Target, a PepSY domain-containing protein from Gammaproteobacteria: MKKLVSAAALCCMLISGGTMAHADHGIISSQQAVAIAVKSVQQMTFKDFGFVVGKLDASWKELEAKQFSVVSIEEGFYIVSAVNSSKAEQVFFKIANNGQVLDVKPVNDF

Starting design, a 65-residue minibinder: QKKLISPAAIEQQIRLVEYIAKNNPSVADEGRRIIIELRRAGQDAREVNRAFKKVYELILKVRAQ

Backbone model:
Amino acid sequence: MKKLVSAAALCCMLISGGTMAHADHGIISSQQAVAIAVKSVQQMTFKDFGFVVGKLDASWKELEAKQFSVVSIEEGFYIVSAVNSSKAEQVFFKIANNGQVLDVKPVNDF
Amino acid sequence: QKKLISPAAIEQQIRLVEYIAKNNPSVADEGRRIIIELRRAGQDAREVNRAFKKVYELILKVRAQ
């Protein structure tokens, strides 16, 4: 079989496709941190990734970008909020400067 | 050691509390007090964290209904 390209090629295109928002020296922008949070919320509706909030309800897939906000820019990480008003729920993402999601909590006490 | 707190995130919290208070009249007074705290918090991280915690507690209260 010769279709080993799907994941690796996508990964390479995203990483090696030039400057993606020009995250100097591996430091992502706050806009990229929000994009990561958007993607993470969608993934978390499919499975429990081990964060305290657990698996998110399917309604979270429908969140629009405007329901995400950078809460704070700190040394080493961003805090990004995602608000699901219809469920009266929210989560806060701790996202490292390299884009890794470090934690997801229902309260901003980082 | 700098912590930058976004006014947009505070406004997002205010809108959420307004939504909760509108749909849950029993907590309307509590919601109004939380909104005042959110507006006062400014760039004071301690006051922001305290206000955000009260929003979380309000959410838990209405979900328990």

The site lies largely on the target's β-strands, where nonpolar Val71, Val83 and Phe92 sit among polar Ser69, Ser81 and Gln90 and acidic Glu74 and Glu89. It extends to helical Ser85 and the loop from Pro106 to Asn108. The binder meets this surface with its N-terminal loop and helices 1 and 3. All structures and binding effects described here are computed predictions, not experimental observations.

## Step 1: position 3

The Lys3→Arg variant shows better predicted binding than the starting design. In the binder's N-terminal loop, both residues rest against target Glu74 and form a salt bridge with it, though arginine's broad guanidinium group may pair better with the carboxylate. Elsewhere, binder Ile5 gains contact with target Val71, while binder Leu4 loses a backbone hydrogen bond to target Ile73. Arg3 is carried forward.

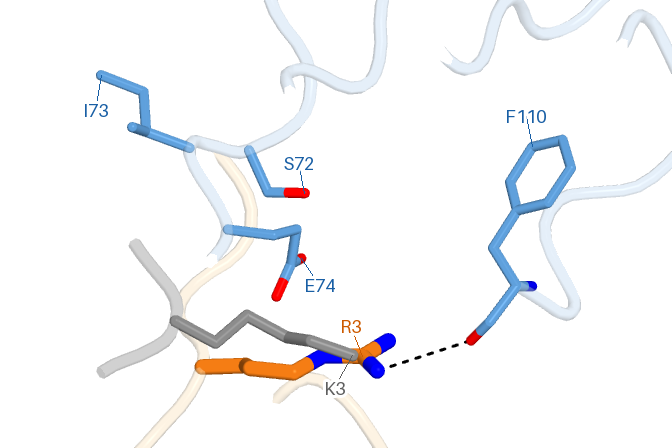
Lys3→Arg near target Glu74, with the old side chain gray, the new one orange and target residues blue. Here and below, any dashes link polar atoms that lie close in one sampled model; some don't hold up in repeat predictions, and the text doesn't count them.

## Step 2: positions 6, 8, 16 and 56

With Ser6→Asn, Ala8→Gly, Leu16→Phe and Tyr56→His on the binder, predicted binding rises relative to the best design so far. In helix 1, Phe16 keeps leucine's contacts with target Val83, Ala88 and Gln90, and its larger ring also reaches Ser85 and Glu89. In helix 3, His56 adds a hydrogen bond to the backbone of target Pro106. Asn6 preserves the hydrogen bonds to target Val70 and Val71, and position 8 stays peripheral. No mutation can be credited individually, and all four are kept.

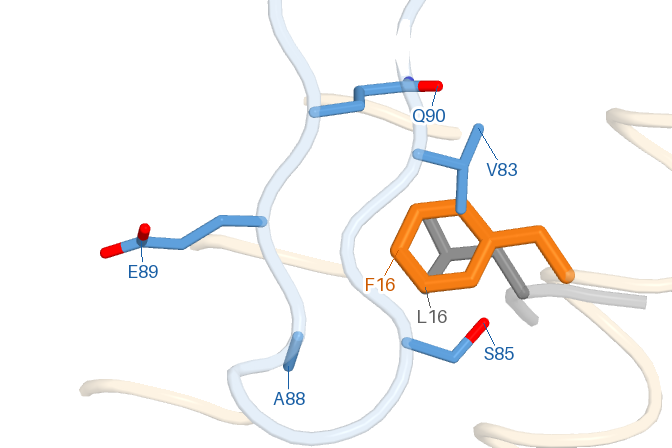
Leu16→Phe with target Val83, Ser85, Ala88, Glu89 and Gln90.

## Step 3: position 19

The net prediction for Tyr19→His is essentially unaffected binding. This helix 1 residue still lies against target Ser85 and now hydrogen-bonds to its backbone, but binder Phe16 loses contact with that serine. The gain and loss may cancel, and Tyr19 stays.

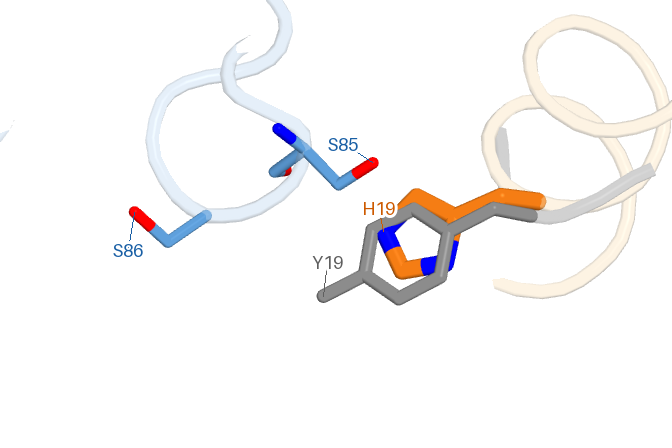
Tyr19→His beside target Ser85 and Ser86.

## Step 4: position 9

Introduced into helix 1, Ala9→Ser improves the predicted affinity. Serine remains against target Val71, and its backbone gains a hydrogen bond to target Ser69. A small polar residue appears to suit this partly polar strand, even though binder Leu4 and Phe52 lose some contacts. Ser9 is adopted.

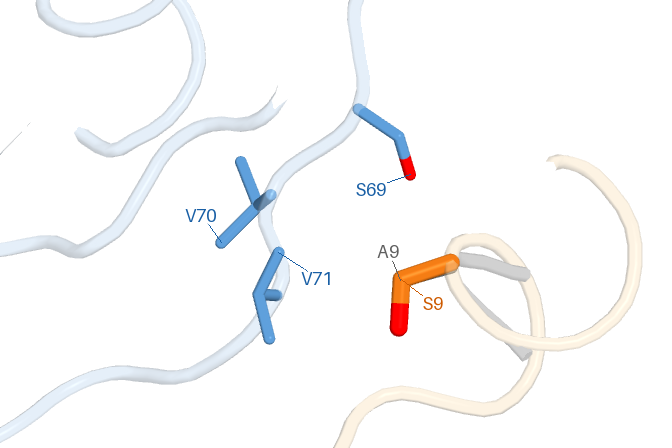
Ala9→Ser beside target Ser69, Val70 and Val71.

## Step 5: positions 9, 16, 19 and 50

The variant with Ser9→Ala, Phe16→Leu, Tyr19→Val and Arg50→Lys shows much poorer predicted binding. Ala9 drops the bond to target Ser69, Leu16 falls short of target Ser85 and Glu89, and Val19 only grazes target Ser85, where tyrosine covers Ser85 and Ser86. Position 50 makes no lasting contact either way. Reduced coverage along helix 1 is the likely cause, and the set is discarded.

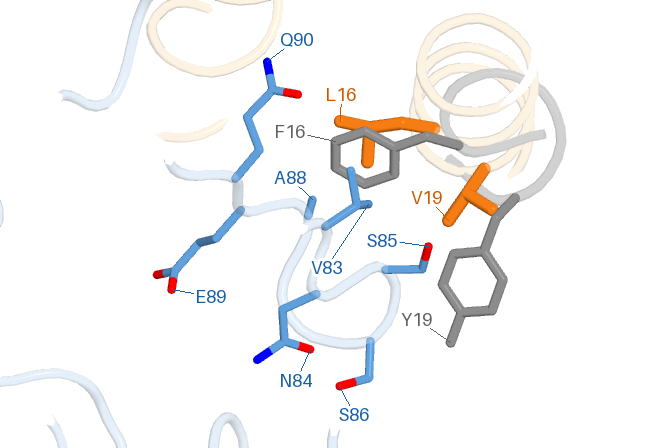
Phe16→Leu and Tyr19→Val with target Val83, Ser85, Ser86, Ala88, Glu89 and Gln90.

## Step 6: positions 5 and 9

With Ile5→Trp and Ser9→Gly on the binder, modelled binding falls. The loop tryptophan settles against target Val71 and Ser72, which isoleucine only brushes. Gly9 keeps the bond to target Ser69 but has no side chain to meet Val71. That loss, or glycine's flexibility in a helix, may outweigh the new packing, although tryptophan could also contribute. Neither is kept.

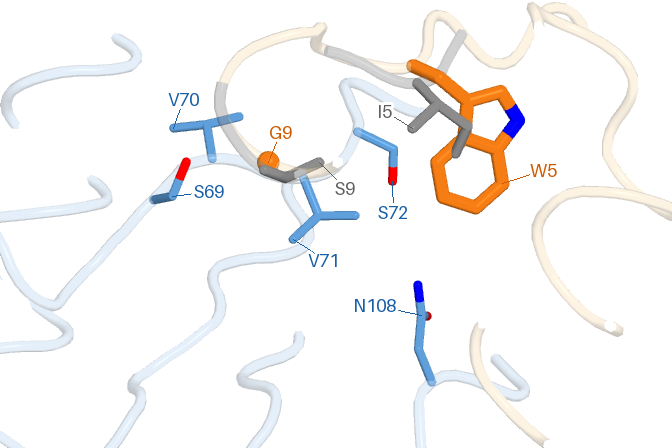
Ser9→Gly and Ile5→Trp near target Ser69, Val71 and Ser72.

## Step 7: position 47

For Glu47→Arg, the computed result is poorer binding. Neither side chain at this helix 3 position steadily touches the target, so direct contacts do not explain the cost of reversing the charge. Glu47 stays.

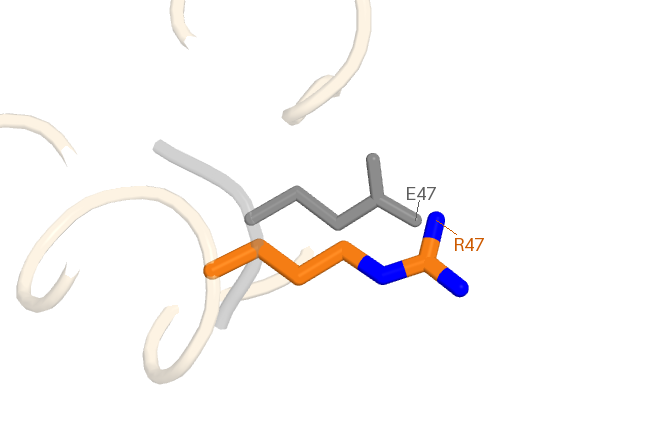
Glu47→Arg, with no target residue close enough to be drawn.

## Step 8: position 16

Introduced into the binder, Phe16→Tyr severely compromises the predicted affinity, and the complex can no longer be modelled reliably. Phenylalanine lies on a patch that includes target Val83 and Ala88, where an added hydroxyl may lack room or a hydrogen-bonding partner. Phe16 is retained.

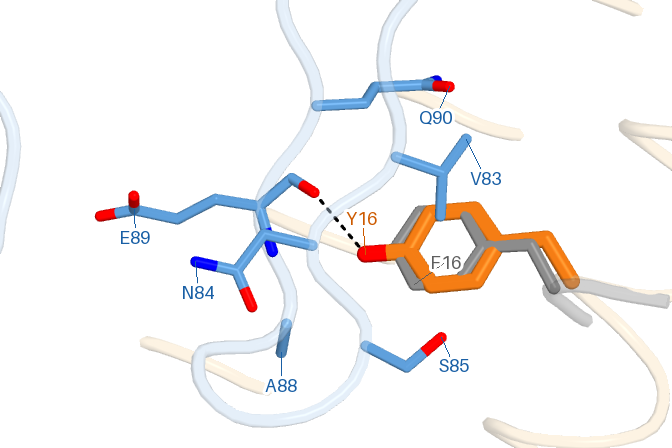
Phe16→Tyr with target Val83, Ser85, Ala88 and Gln90.

## Step 9: positions 8 and 53

The variant with Gly8→Ala and Lys53→Arg shows roughly unchanged predicted binding. Position 8 only skims target Ser69 with or without a methyl group, and neither basic residue at position 53 engages the target consistently. Both appear peripheral, and neither mutation is adopted.

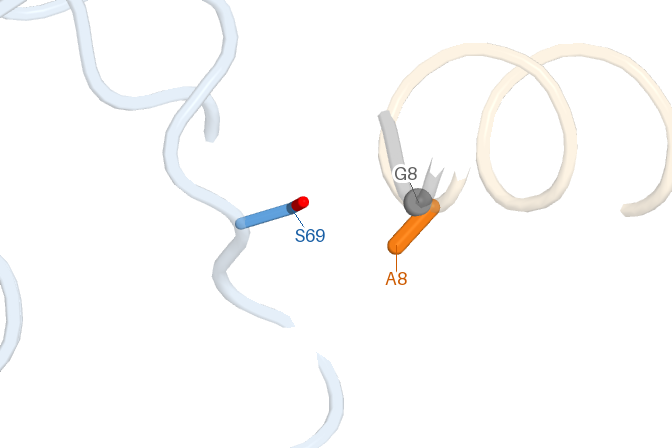
Gly8→Ala near target Ser69.

## Step 10: position 12

With Gln12→Trp on the binder, predicted binding drops sharply, and the binder's placement becomes uncertain. From helix 1, glutamine hydrogen-bonds to target Ser81 and the backbone of target Gln67 while resting on Val83. A bulky indole probably can neither fit this space nor reproduce the amide's bonds. Gln12 stays.

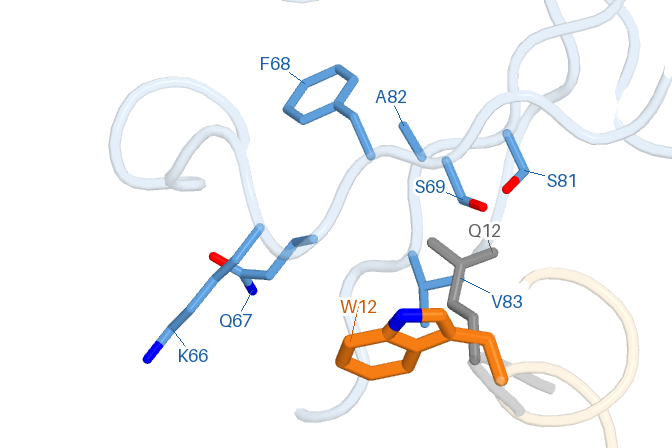
Gln12→Trp with target Gln67, Ser81 and Val83.

## Step 11: position 9

The overall prediction for Ser9→Val is much poorer binding. Valine touches target Ser69 and Val71, but the hydrogen bond from the binder backbone to Ser69 disappears. Its β-branched side chain may crowd this close approach of helix and strand. Ser9 is retained.

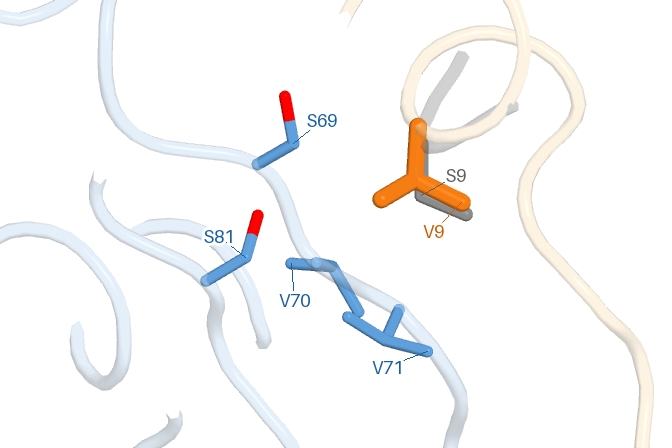
Ser9→Val with target Ser69, Val70, Val71 and Ser81.

## Step 12: positions 9 and 55

Introduced together, Ser9→Ala and Val55→Ile approximately conserve the predicted affinity. Ala9 keeps contact with target Val71 but loses the bond to Ser69, and position 55 remains at the fringe of target Gln90. Binder Phe52 gains contact with target Val71 and Asn108, which may compensate. Alongside the valine result, this suggests that small size at position 9 matters more than the hydrogen bond. Neither mutation is kept.

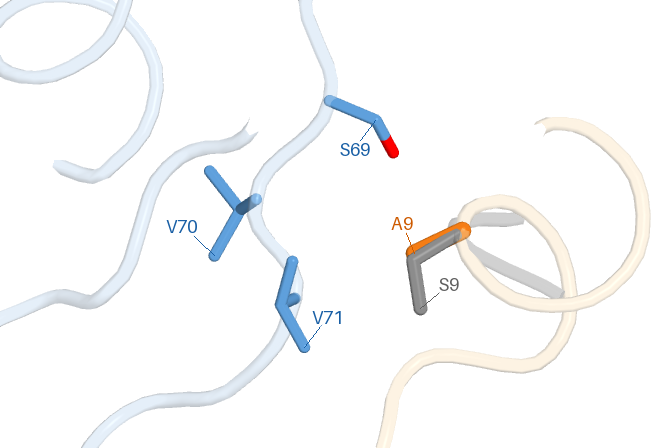
Ser9→Ala beside target Ser69, Val70 and Val71.

## Step 13: positions 43 and 51

The variant with Gln43→Arg and Ala51→Ile shows better predicted binding. Position 43 in a loop and position 51 in helix 3 have no persistent target contact before or after, so the interface offers no explanation. An effect on the binder's own fold is possible. Both mutations are carried forward.

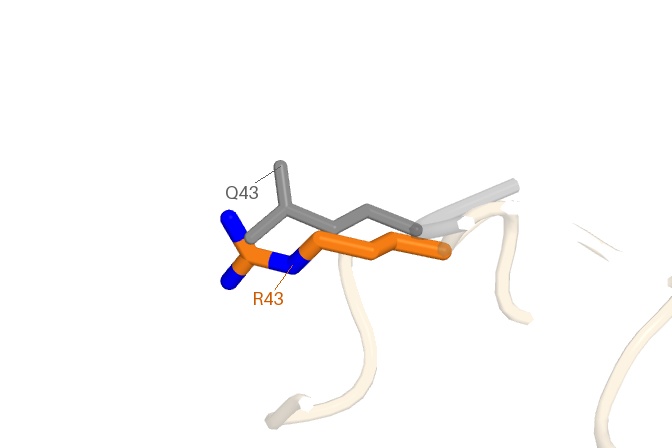
Gln43→Arg, with no target residue near enough to be shown.

## Step 14: positions 3, 5, 6 and 9

With Arg3→Asp, Ile5→Val, Asn6→His and Ser9→Asp on the binder, predicted binding falls far below that of the best design so far, and no dependable bound arrangement emerges. Asp3 would be expected to repel target Glu74, and the other mutations all alter residues lying against target Val71. Their effects cannot be separated, and all are discarded.

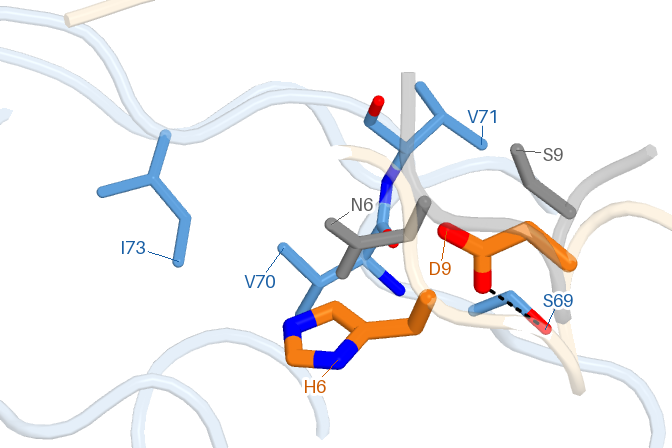
Ser9→Asp and Asn6→His near target Ser69, Val70, Val71 and Ile73.

## Step 15: positions 3, 6, 9 and 12

Taken together, Arg3→Asn, Asn6→Leu, Ser9→Leu and Gln12→Thr give much poorer computed binding. Asn3 loses the salt bridge to target Glu74, Leu6 the hydrogen bonds to target Val70 and Val71, and Leu9 the bond to target Ser69. The shorter Thr12 bonds to target Lys66 and Ser69 instead of Gln67 and Ser81. These new bonds apparently cannot replace the original polar network, and the set is dropped.

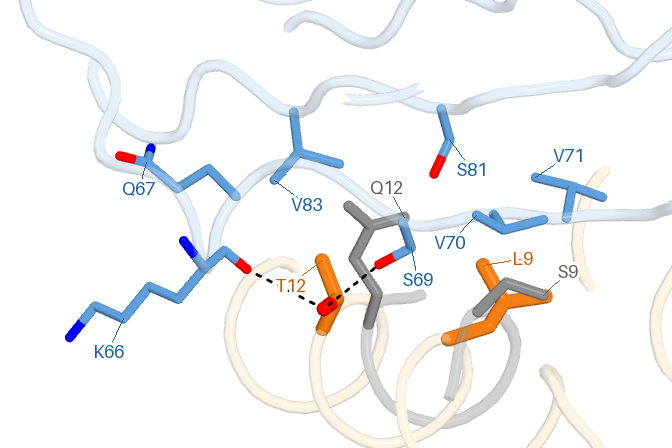
Gln12→Thr and Ser9→Leu with target Lys66, Gln67, Ser69, Val71 and Val83.

## Step 16: position 16

Placed in helix 1, Phe16→Arg greatly weakens the expected affinity and leaves the binding mode unresolved. Although target Glu89 is nearby, arginine would bring a charge onto target Val83 and Ala88. As with tyrosine, the patch seems to disfavor a more polar side chain. Phe16 stays.

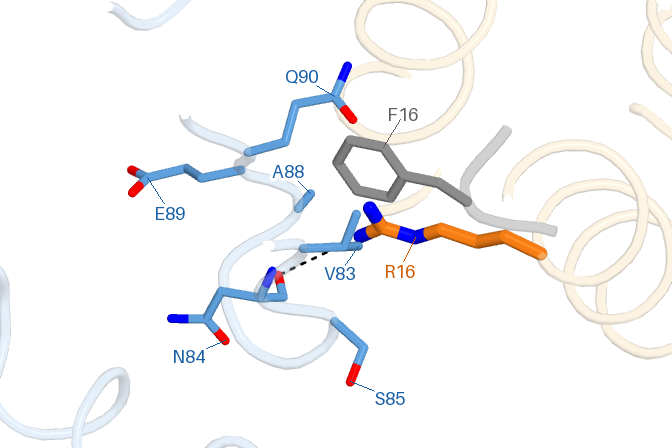
Phe16→Arg with target Val83, Ala88, Glu89 and Gln90.

## Step 17: positions 4, 16, 19 and 55

The variant with Leu4→Tyr, Phe16→Asn, Tyr19→Leu and Val55→Tyr shows far poorer predicted binding and cannot be positioned with confidence. Leu4 and Val55 make only glancing contacts, whereas Phe16 and Tyr19 cover the surface around target Ser85. Losing Phe16 is a plausible cause given the earlier single mutations, but it is not isolated here. None is kept.

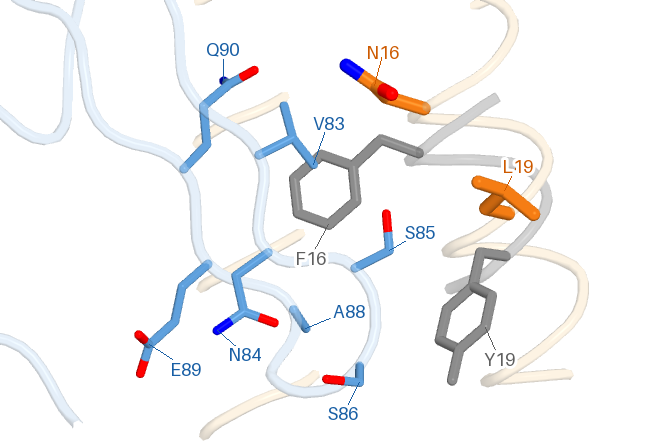
Phe16→Asn and Tyr19→Leu with target Val83, Ser85, Ser86 and Ala88.

## Step 18: position 52

With Phe52→Trp in helix 3, modelled binding goes down. Tryptophan keeps the contact with target Phe92 and also reaches target Val71 and Asn108. The added contact does not account for the decline, though the larger ring may fit with some strain. Phe52 is retained.

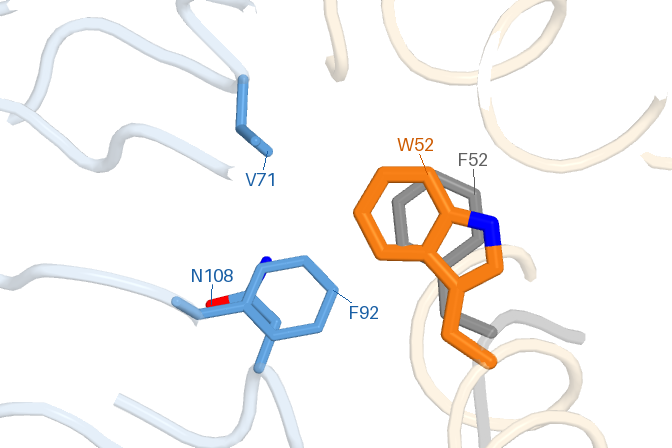
Phe52→Trp with target Val71, Phe92 and Asn108.

## Step 19: positions 8, 12, 13 and 63

The combined result of Gly8→Lys, Gln12→Arg, Gln13→Gly and Arg63→Glu is much poorer predicted binding, with the binder in a different pose. Arg12 lies by target Glu74, Phe77 and Phe110, away from glutamine's partners. Gly13 loses the hydrogen bond to target Gln90, Glu63 loses the salt bridge to target Glu89, and Lys8 finds no stable partner. Removing several polar anchors probably permits the shift. The set is discarded.

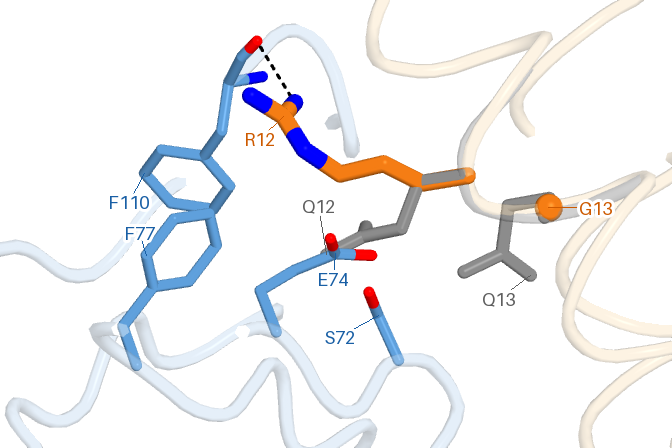
Gln12→Arg and Gln13→Gly near target Ser72, Glu74, Phe77 and Phe110, with the old binder laid onto the new pose.

## Final design

The best design overall carries Lys3→Arg, Ser6→Asn, Ala8→Gly, Ala9→Ser, Leu16→Phe, Gln43→Arg, Ala51→Ile and Tyr56→His. It is predicted to bind far better than the starting design, with a confidently modelled interface.

Final sequence: QKRLINPGSIEQQIRFVEYIAKNNPSVADEGRRIIIELRRAGRDAREVNRIFKKVHELILKVRAQ

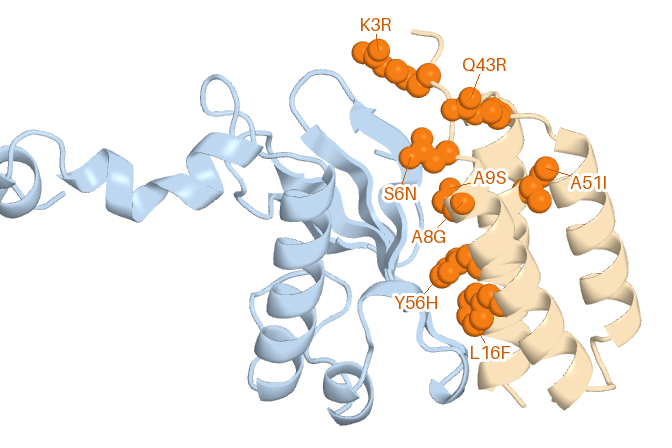
The final complex, with the target pale blue, the binder pale orange and side chains that differ from the start as orange spheres.

## What the target favors

The predictions favor a binder whose helix 1 fits the target's strands closely. Position 16 does best with phenylalanine over target Val83 and Ala88, position 12 with glutamine bonding to target Gln67 and Ser81, and position 9 with a small residue, preferably serine, against target Val71. In the binder loop, Arg3 pairs with target Glu74, and Asn6 bonds to the target backbone at Val70 and Val71.

Position 19 accepts tyrosine or histidine against target Ser85, and position 52 favors phenylalanine over tryptophan against target Phe92. Other contacts are present but not tested individually: binder Gln13 and Ile59 with target Gln90, binder Asn49 and His56 with the target's Pro106 to Asn108 loop, and binder Arg63 with target Glu89.

The predictions disfavor tyrosine or arginine at position 16, tryptophan at 12, valine at 9 and, for unclear reasons, arginine at 47. They also disfavor combinations that strip out polar anchors or put acidic residues opposite the target's glutamates. Added bulk or contact alone does not reliably improve predicted binding.